The target is a DUF3572 domain-containing protein from Hyphomicrobiales.

Target sequence: MTKGPKNPQEVAEFVAIQALSFLASDPERLGLFLTESGIGPQTLRTAAADPKFLAGVLDFIVRDDATVKAFADASQLTPQAVANAREVLEPRWE

Starting antibody Fv, numbered sequentially along each chain: VH: QVQLVQSGAEVKKPGASVKVSCKASGYIFQDAGIHWVRQAPGQGLEWMGYIITSSGEAKYNEKFRGKATMTSDTSASTAYMELSSLRSDDTAVYYCARLEVLLLAFLYWGQGTTVTVSS VL: DIVMTQSPSTLSASVGDRVTITCKASQDVLSQLAWYQQKPGKAPKLLISDASTLLSGVPSRFSGSGSGTEFTLTISSLQPDDFATYFCQQTLELPWTFGQGTKLEIK

Structure prediction before any mutation:
């Protein structure tokens, strides 16, 4: 009763937050992503509110088929839903 | 609310093995790995390794390779750690813990499982 | 492995005292340092992440500071509930490592 339907931006951000949690299930992979993104741990919480950063999380996930399939399975999503979320988050969020 | 509930205390003889369980609730089990931390009596904390709950792959602190085997059962939302060829210096409390990704720290801990190895 | 060294190993203090616990890393860990409180028979409890970020629900008398290789945990006015063992932990590089602990005892 408190909110209307989730818009595409909110859905995509939720998917990206799940992807960040998925990366954190493997600290080595999370560390690699943060290094490539130039994000230090102390800015991670601020960065997680930024759609550009969230799109980067999904870019890292979709880099190879095995990773995107593992994430999609863990989160009960399709690989297409992950790809769609990435498209929504690309620079139209400003 | 995230909870990790561990199996009860164990008393074992040298040479035996033990399997400690850690049942998770309050979140999607595959979205976060489960880490294991040991604490010998009167001693500090040692990180032993973790299991990637989305894949079942475990990664170990080299100190514990060959001693510990970490597994999980997704359908039961439960992680396991088996200790083999027990020695008296394996006597410790064993904790499971879960990382909070936005803190990069262990926010959630099990209550601990005491394993006592006595000859 | 990154070695985390705490000092002092044991600290005796009275209610109302200001206490400081030091944690030194054998190499630069940036700000990736957490502080935990542990009471006998209990699991560790996270107090501070990222060197200085106080968790919600942790009393404001706790504070953390430092970066690189030297970090401090400060309790500005010690309360009876604060007598415990405190651990620092680095999370920059696997294997993650803890300090040996500082036992804070009532004087």
């Amino acid at each position: 009763m408190t909110k209307g339907p989730k818009n595409p931006q909110e859905v995509a951000e939720f998917v990206a937050i799940q992807a960040l949690s998925f990366l954190a299930s493997d600290p080595e992979r999370l560390g690699l992503f943060l290094t490539e993104s130039g994000i230090g741990p102390q800015t991670l919480r601020t960065a997680a509110a930024d759609p550009k950063f969230l799109a980067g999380v999904l870019d890292f996930i979709v880099r190879d088929d095995a990773t995107v399939k593992a994430f999609a399975d863990a989160s009960q999503l399709t690989p297409q839903a992950v790809a769609n979320a990435r498209e929504v988050l690309e620079p139209r969020w400003e | 609310q995230v909870q990790l509930v561990q199996s009860g205390a164990e008393v074992k003889k040298p040479g035996a093995s033990v399997k400690v369980s850690c049942k998770a609730s309050g979140y999607i089990f595959q979205d976060a790995g489960i880490h294991w931390v040991r604490q010998a009596p009167g001693q500090g904390l040692e990180w032993m390794g973790y299991i990637i709950t989305s894949s079942g792959e475990a990664k170990y602190n080299e100190k514990f390779r060959g001693k510990a085997t970490m597994t999980s059962d997704t359908s039961a939302s439960t992680a396991y750690m088996e200790l083999s060829s027990l020695r008296s210096d394996d006597t410790a409390v064993y904790y499971c813990a879960r990382l909070e990704v936005l803190l990069l720290a262990f926010l959630y801990w099990g209550q601990g499982t005491t394993v006592t190895v006595s000859s | 492995d990154i070695v985390m060294t705490q000092s002092p190993s044991t600290l005796s203090a009275s209610v109302g005292d200001r206490v400081t616990i030091t944690c030194k890393a054998s190499q630069d860990v940036l700000s990736q340092l957490a502080w935990y409180q542990q009471k006998p028979g209990k699991a560790p409890k996270l107090l501070i992440s990222d060197a200085s970020t106080l968790l919600s629900g942790v009393p404001s008398r706790f504070s953390g500071s430092g970066s690189g290789t030297e970090f401090t945990l400060t309790i500005s006015s010690l309360q009876p509930d604060d007598f415990a063992t405190y651990f620092c932990q680095q999370t920059l590089e696997l294997p993650w490592t803890f300090g040996q602990g500082t036992k804070l005892e009532i004087k």

All structures and outcomes here are computed rather than measured, so read every effect on binding as a prediction.

## Trial 1: VH A32->H

What happens when histidine replaces a small alanine in CDR-H1? VH A32->H ranks better and becomes the reference, the design on which the next mutation is made. The starting antibody cannot be placed reliably on the target, so there are no earlier contacts to compare. The histidine only grazes target S21 and S25, too little to explain the gain.

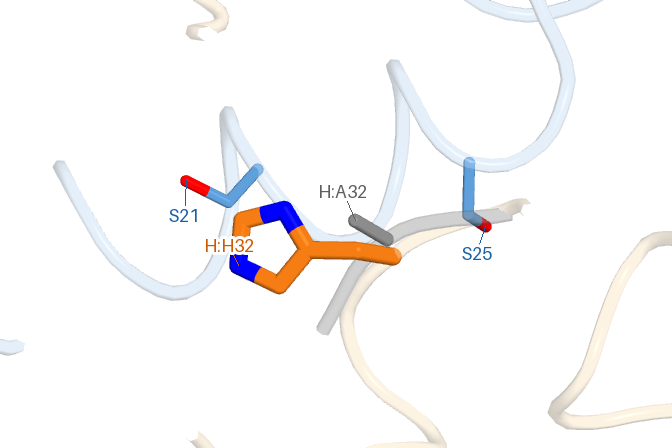
VH A32->H beside target S21 and S25, with the old side chain gray, the new one orange and target residues blue. Here and below, any dashes link polar atoms that lie close in one sampled model; some don't hold up in repeat predictions, and the text doesn't count them.

## Trial 2: VH L103->H

How does histidine fare in place of a CDR-H3 leucine? With VH L103->H the modelled interface improves greatly, and the mutation is carried forward. Both side chains merely brush target R45, so the contacts leave this large effect unexplained.

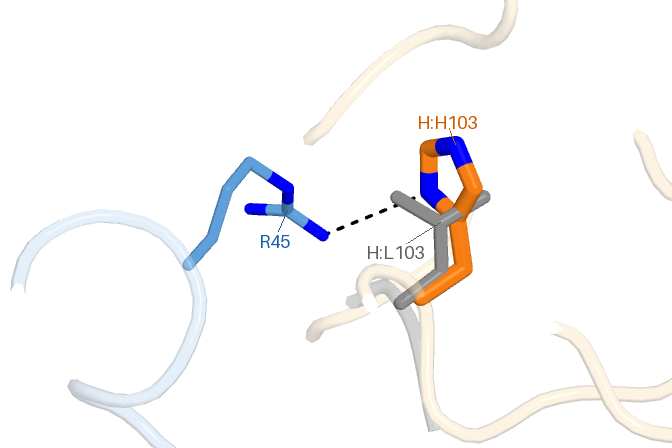
VH L103->H near target R45.

## Trial 3: VL L94->F

Does an aromatic ring suit this CDR-L3 position? VL L94->F ranks lower than the reference, so leucine stays. Leucine rests against target E28. Phenylalanine also reaches target P27, and VL D50 picks up target Q42. The extra contact brings no benefit, perhaps because a bulky ring fits awkwardly beside the charged glutamate.

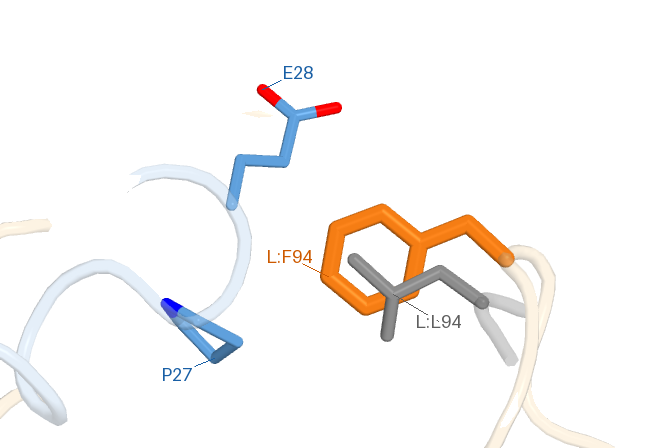
VL L94->F with target P27 and E28.

## Trial 4: VH D31->V

What if a charged CDR-H1 residue turns hydrophobic? VH D31->V makes the modelled interaction stronger and joins the reference. Aspartate hydrogen-bonds to target Q18 and S75, whereas valine nestles among the target's helical residues Q18, S21, F22, A74 and S75. VH S54 loses touch with target F22. Covering this partly nonpolar patch without burying a charge probably outweighs the lost hydrogen bonds.

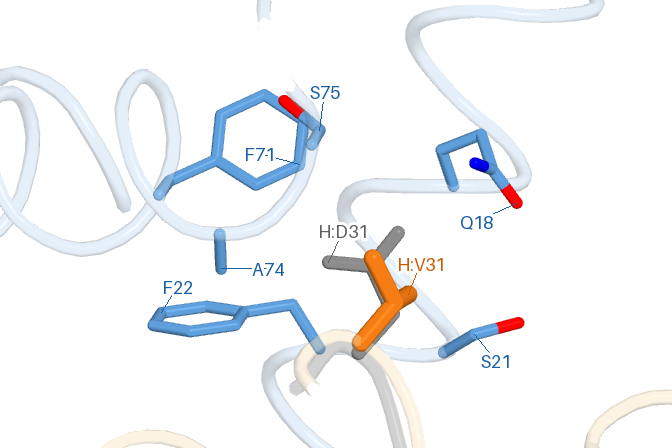
VH D31->V among target Q18, S21, F22, A74 and S75.

## Trial 5: VH V101->W

How does a much larger side chain do at this CDR-H3 site? VH V101->W is inferior by the score and is dropped. Valine sits against L20, S21 and A24 on a target helix. Tryptophan gives up A24 and extends to target I17, L44 and A48. Elsewhere, VL Q32 gains contacts while VH I28 and VL D50 lose theirs, suggesting that the bulk shifts the whole antibody.

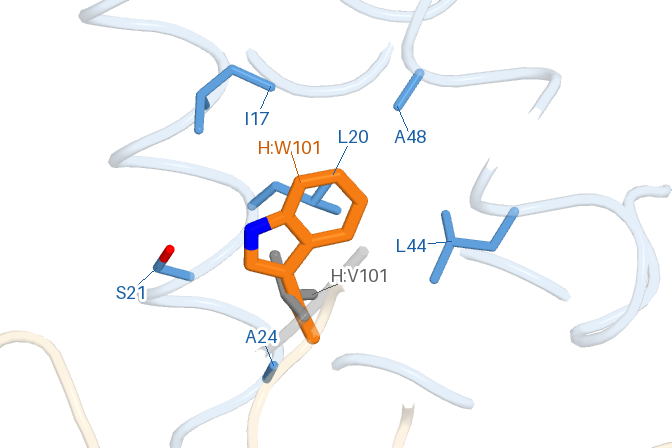
VH V101->W with target I17, L20, S21, A24, L44 and A48.

## Trial 6: VH G33->L

What comes of giving a CDR-H1 glycine a side chain? VH G33->L ranks far worse, and glycine is retained. Glycine lies just within reach of target S25, while the leucine variant has no dependable predicted placement. There may simply be no room for leucine here.

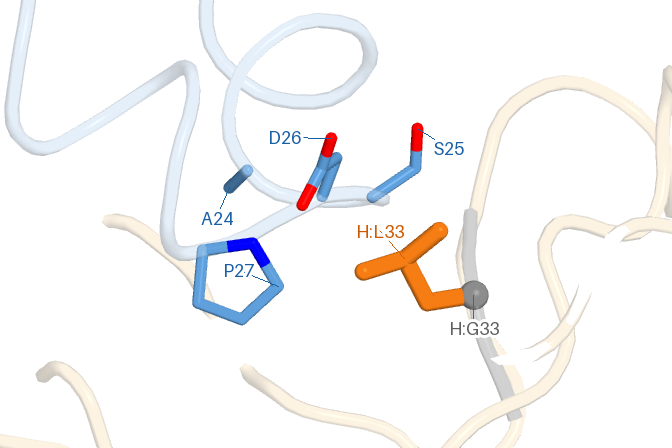
VH G33->L laid onto the reference's pose, near target A24, S25, D26 and P27.

## Trial 7: VH L102->P

What does proline do in CDR-H3? The modelled interface deteriorates with VH L102->P, leaving the reference unchanged. Leucine leans on target R45, and proline adds target L44 and A48. Hydrogen bonds also appear elsewhere, though VL D50 leaves target T43. Proline's restricted backbone may cost the loop more than the new contacts return.

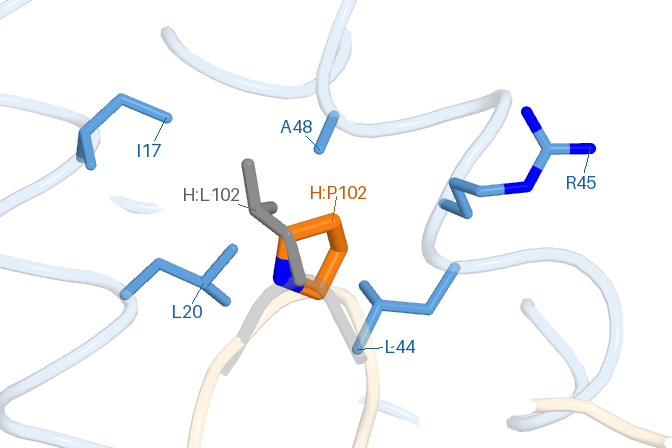
VH L102->P facing target L44, R45 and A48.

## Trial 8: VH V101->F

Would a ring smaller than tryptophan's suit VH position 101? VH V101->F ranks far lower than the reference, so valine remains. Phenylalanine keeps target L20 and S21 but trades A24 for I17, and VH I28 and V31 both lose target S75. Either aromatic residue seems to disturb valine's fit, although size alone cannot explain why the smaller ring costs more.

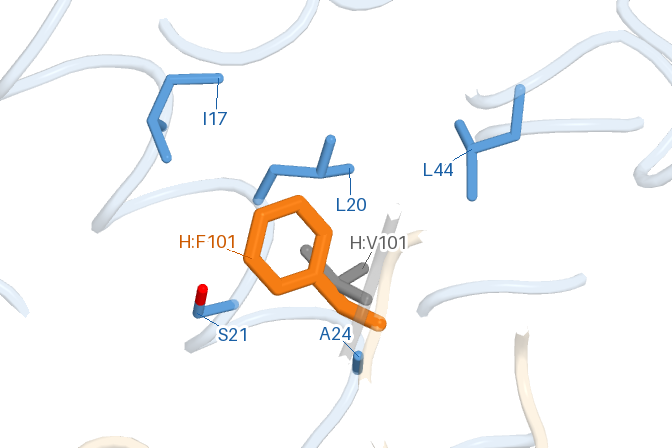
VH V101->F beside target I17, L20, S21 and A24.

## Trial 9: VH I52->Y

Is tyrosine a match for this CDR-H2 site? The modelled interaction gets much weaker with VH I52->Y, which is set aside. Isoleucine lies against target D26. Tyrosine touches target S25 as well and hydrogen-bonds to D26, but VH K59 loses its salt bridge to that aspartate. VH K59 and VL L94 also stop pressing against target E28. The new bond appears to be a poor exchange for that network.

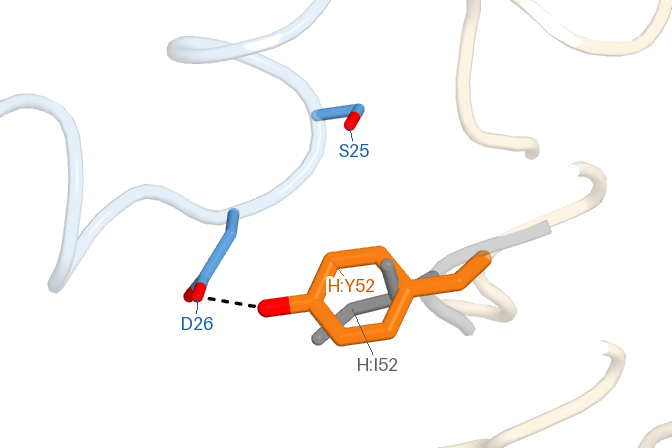
VH I52->Y next to target S25 and D26.

## Trial 10: VH Y50->R

What about a positive charge in CDR-H2, facing an acidic target loop? VH Y50->R ranks worse and is not kept. Tyrosine hydrogen-bonds to target D26 and covers both it and P27. Arginine forms a salt bridge with D26 and bonds to the target's S25 backbone, but leaves P27. VH K59 loses its own bridge to D26, so arginine may only displace an existing charge partner.

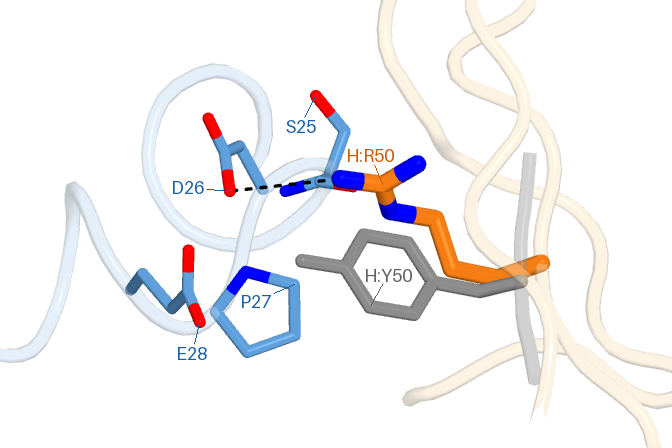
VH Y50->R with target S25, D26, P27 and E28.

## Trial 11: VH V31->W

How does a bigger hydrophobic residue compare at VH position 31? VH V31->W weakens the modelled interaction, so valine holds its place. Tryptophan keeps target Q18, F22 and S75 and reaches F71, hydrogen-bonding to its backbone, but gives up S21 and A74. The compact valine seems to match this patch more closely.

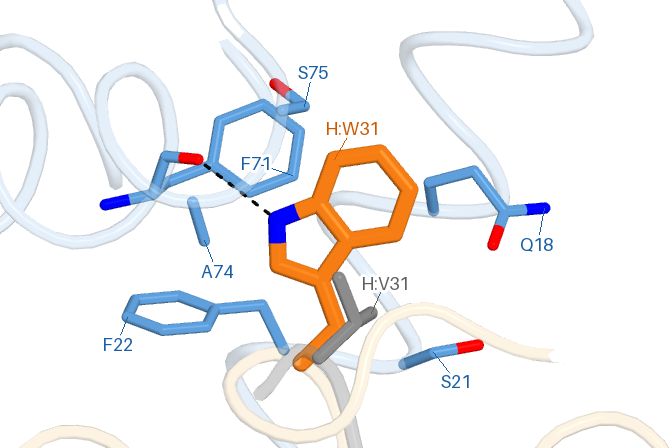
VH V31->W among target Q18, S21, F22, F71, A74 and S75.

## Trial 12: VL D50->F

Does swapping a CDR-L2 acid for a ring matter? VL D50->F ranks about the same, and the reference stands. Aspartate contacts target T43, while phenylalanine meets target Q42 and R45. VH L102 exchanges its packing against R45 for a backbone hydrogen bond, and VL L30 and Q32 reach target P41. The gains and losses may cancel.

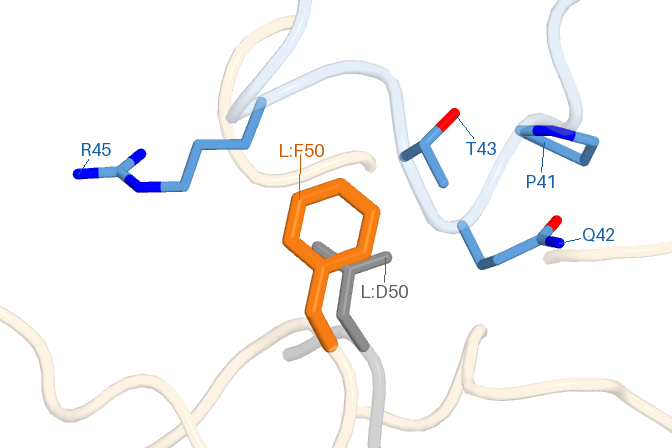
VL D50->F near target P41, Q42, T43 and R45.

## Trial 13: VH G33->S

Can a small polar residue take the CDR-H1 glycine's place? VH G33->S is inferior by the score, so glycine stays. Serine makes closer contact with target S25 and hydrogen-bonds to its backbone, yet VH V31, Y50 and K59 each lose some packing. Together with the leucine result, this suggests that even a small side chain crowds the site.

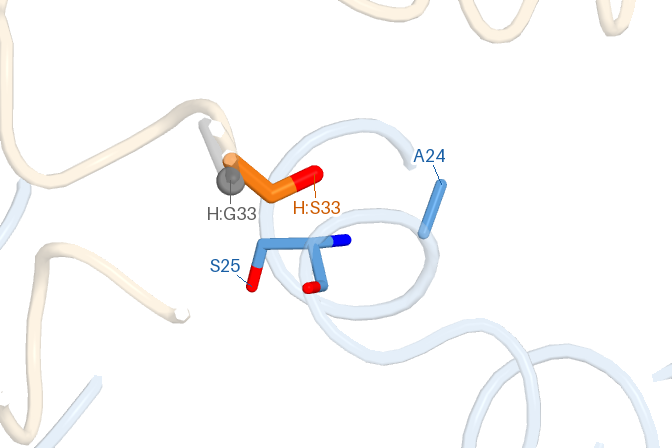
VH G33->S beside target A24 and S25.

## Trial 14: VH Y50->F

How much does the hydroxyl of the CDR-H2 tyrosine contribute? VH Y50->F leaves the ranking essentially level and is not adopted. The hydrogen bond to target D26 disappears, but the ring still lies over D26 and P27. Since arginine ranks worse here, the ring is probably the part that counts.

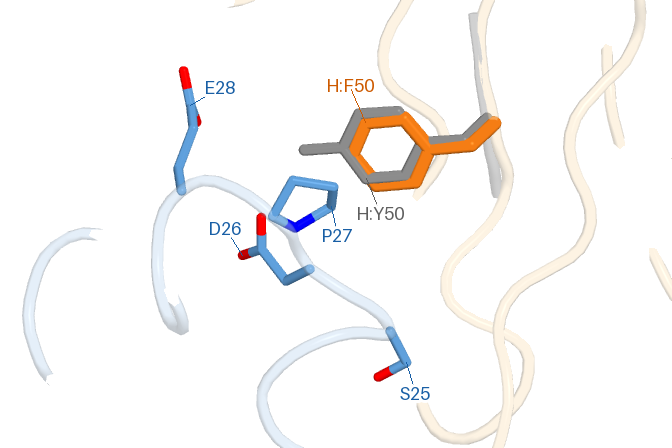
VH Y50->F with target S25, D26, P27 and E28.

## Trial 15: VH I51->M

What changes when a branched CDR-H2 residue becomes a flexible one? VH I51->M roughly ties with the reference, which is retained. Both residues only skim target S25, which may be why the swap matters little despite some shifted contacts elsewhere.

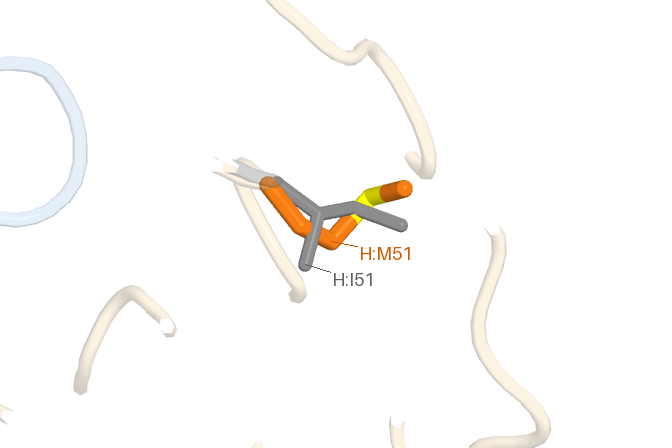
VH I51->M, with no target residue close enough to be drawn.

## Trial 16: VH Q30->M

Does this CDR-H1 position prefer a polar or a nonpolar side chain? The ranking holds about steady with VH Q30->M, and glutamine is kept. These similarly sized residues both touch target A74, so the contact apparently does not need glutamine's amide.

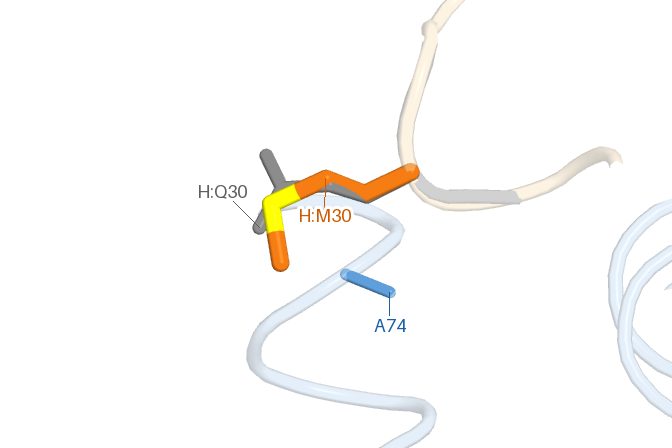
VH Q30->M next to target A74.

## Trial 17: VH I52->H

How does histidine compare with isoleucine at VH position 52? The modelled interface deteriorates sharply with VH I52->H, so isoleucine remains. Histidine keeps the contact with target D26 and adds a hydrogen bond to target S25. As with tyrosine, however, the salt bridge from VH K59 to D26 is lost, making it a plausible shared cause. VH L102 and VL D50 also lose their contacts.

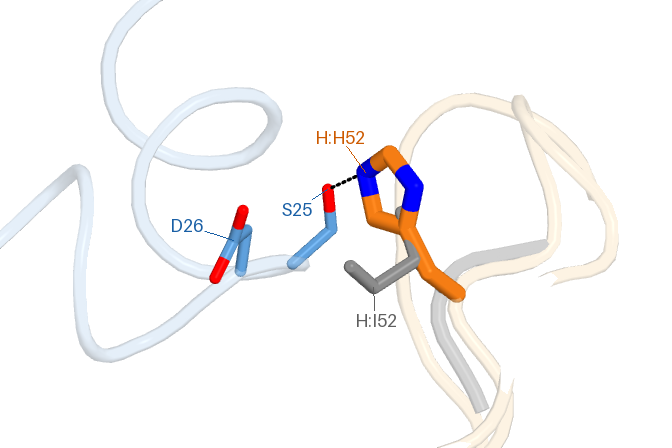
VH I52->H beside target S25 and D26.

## Trial 18: VH I51->V

What is the effect of shortening the side chain at VH position 51? VH I51->V ranks about level with the reference and is not carried forward. Valine, like isoleucine and methionine, hardly reaches target S25, consistent with a position that contributes little directly.

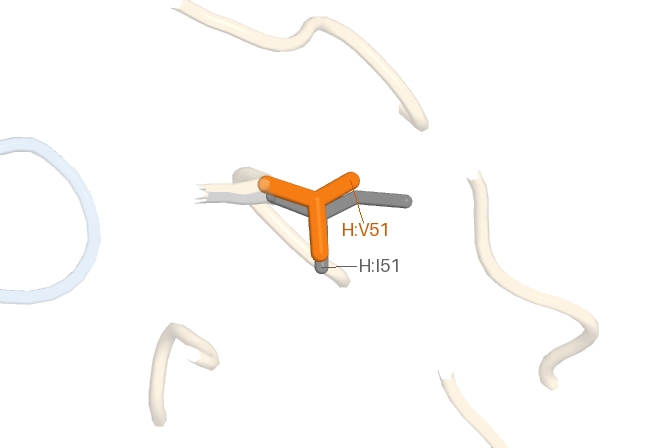
VH I51->V, with no target residue near enough to show.

## What this target wants from a binder

The best design combines VH D31->V/A32->H/L103->H. It ranks far better than the start, and its interface is predicted with confidence.

Its sequence: VH: QVQLVQSGAEVKKPGASVKVSCKASGYIFQVHGIHWVRQAPGQGLEWMGYIITSSGEAKYNEKFRGKATMTSDTSASTAYMELSSLRSDDTAVYYCARLEVLHLAFLYWGQGTTVTVSS VL: DIVMTQSPSTLSASVGDRVTITCKASQDVLSQLAWYQQKPGKAPKLLISDASTLLSGVPSRFSGSGSGTEFTLTISSLQPDDFATYFCQQTLELPWTFGQGTKLEIK

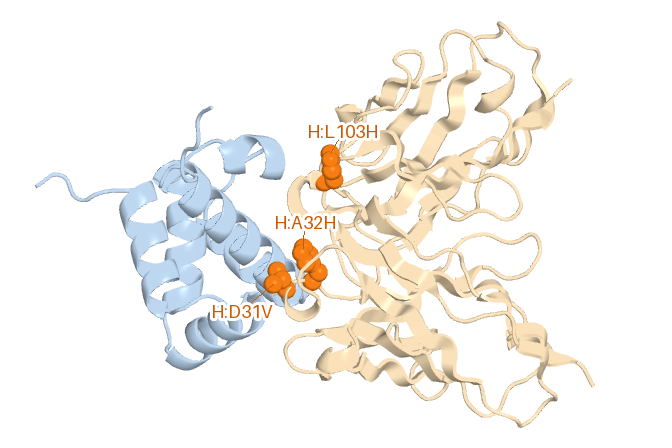
The whole final complex, with the target pale blue, the binder pale orange and the side chains of VH D31->V/A32->H/L103->H as orange spheres.

Against the target's helices, the predictions favor compact hydrophobic side chains. VH V31 covers the patch around target F22, flanked by VH I28 and Q30 at target S75 and A74. VH V101 fits target L20, S21 and A24, while VH L102 and L104 meet target R45 and L44.

Around target D26, P27 and E28, they favor an aromatic ring at VH 50, isoleucine at VH 52, and VH K59 free to form salt bridges with both acids. VL W96 and L94 add contacts with target P27 and E28. Glycine is preferred at VH 33, and histidine at VH 32 and 103, though the histidines' contacts do not show why. VH 30, VH 51 and VL 50 tolerate the replacements tried.

The predictions argue against aromatic residues at VH 31, 52 and 101 or VL 94, as well as arginine at VH 50 and proline at VH 102. On this target, an added contact or hydrogen bond often fails to help the modelled interaction when established contacts are lost along the way.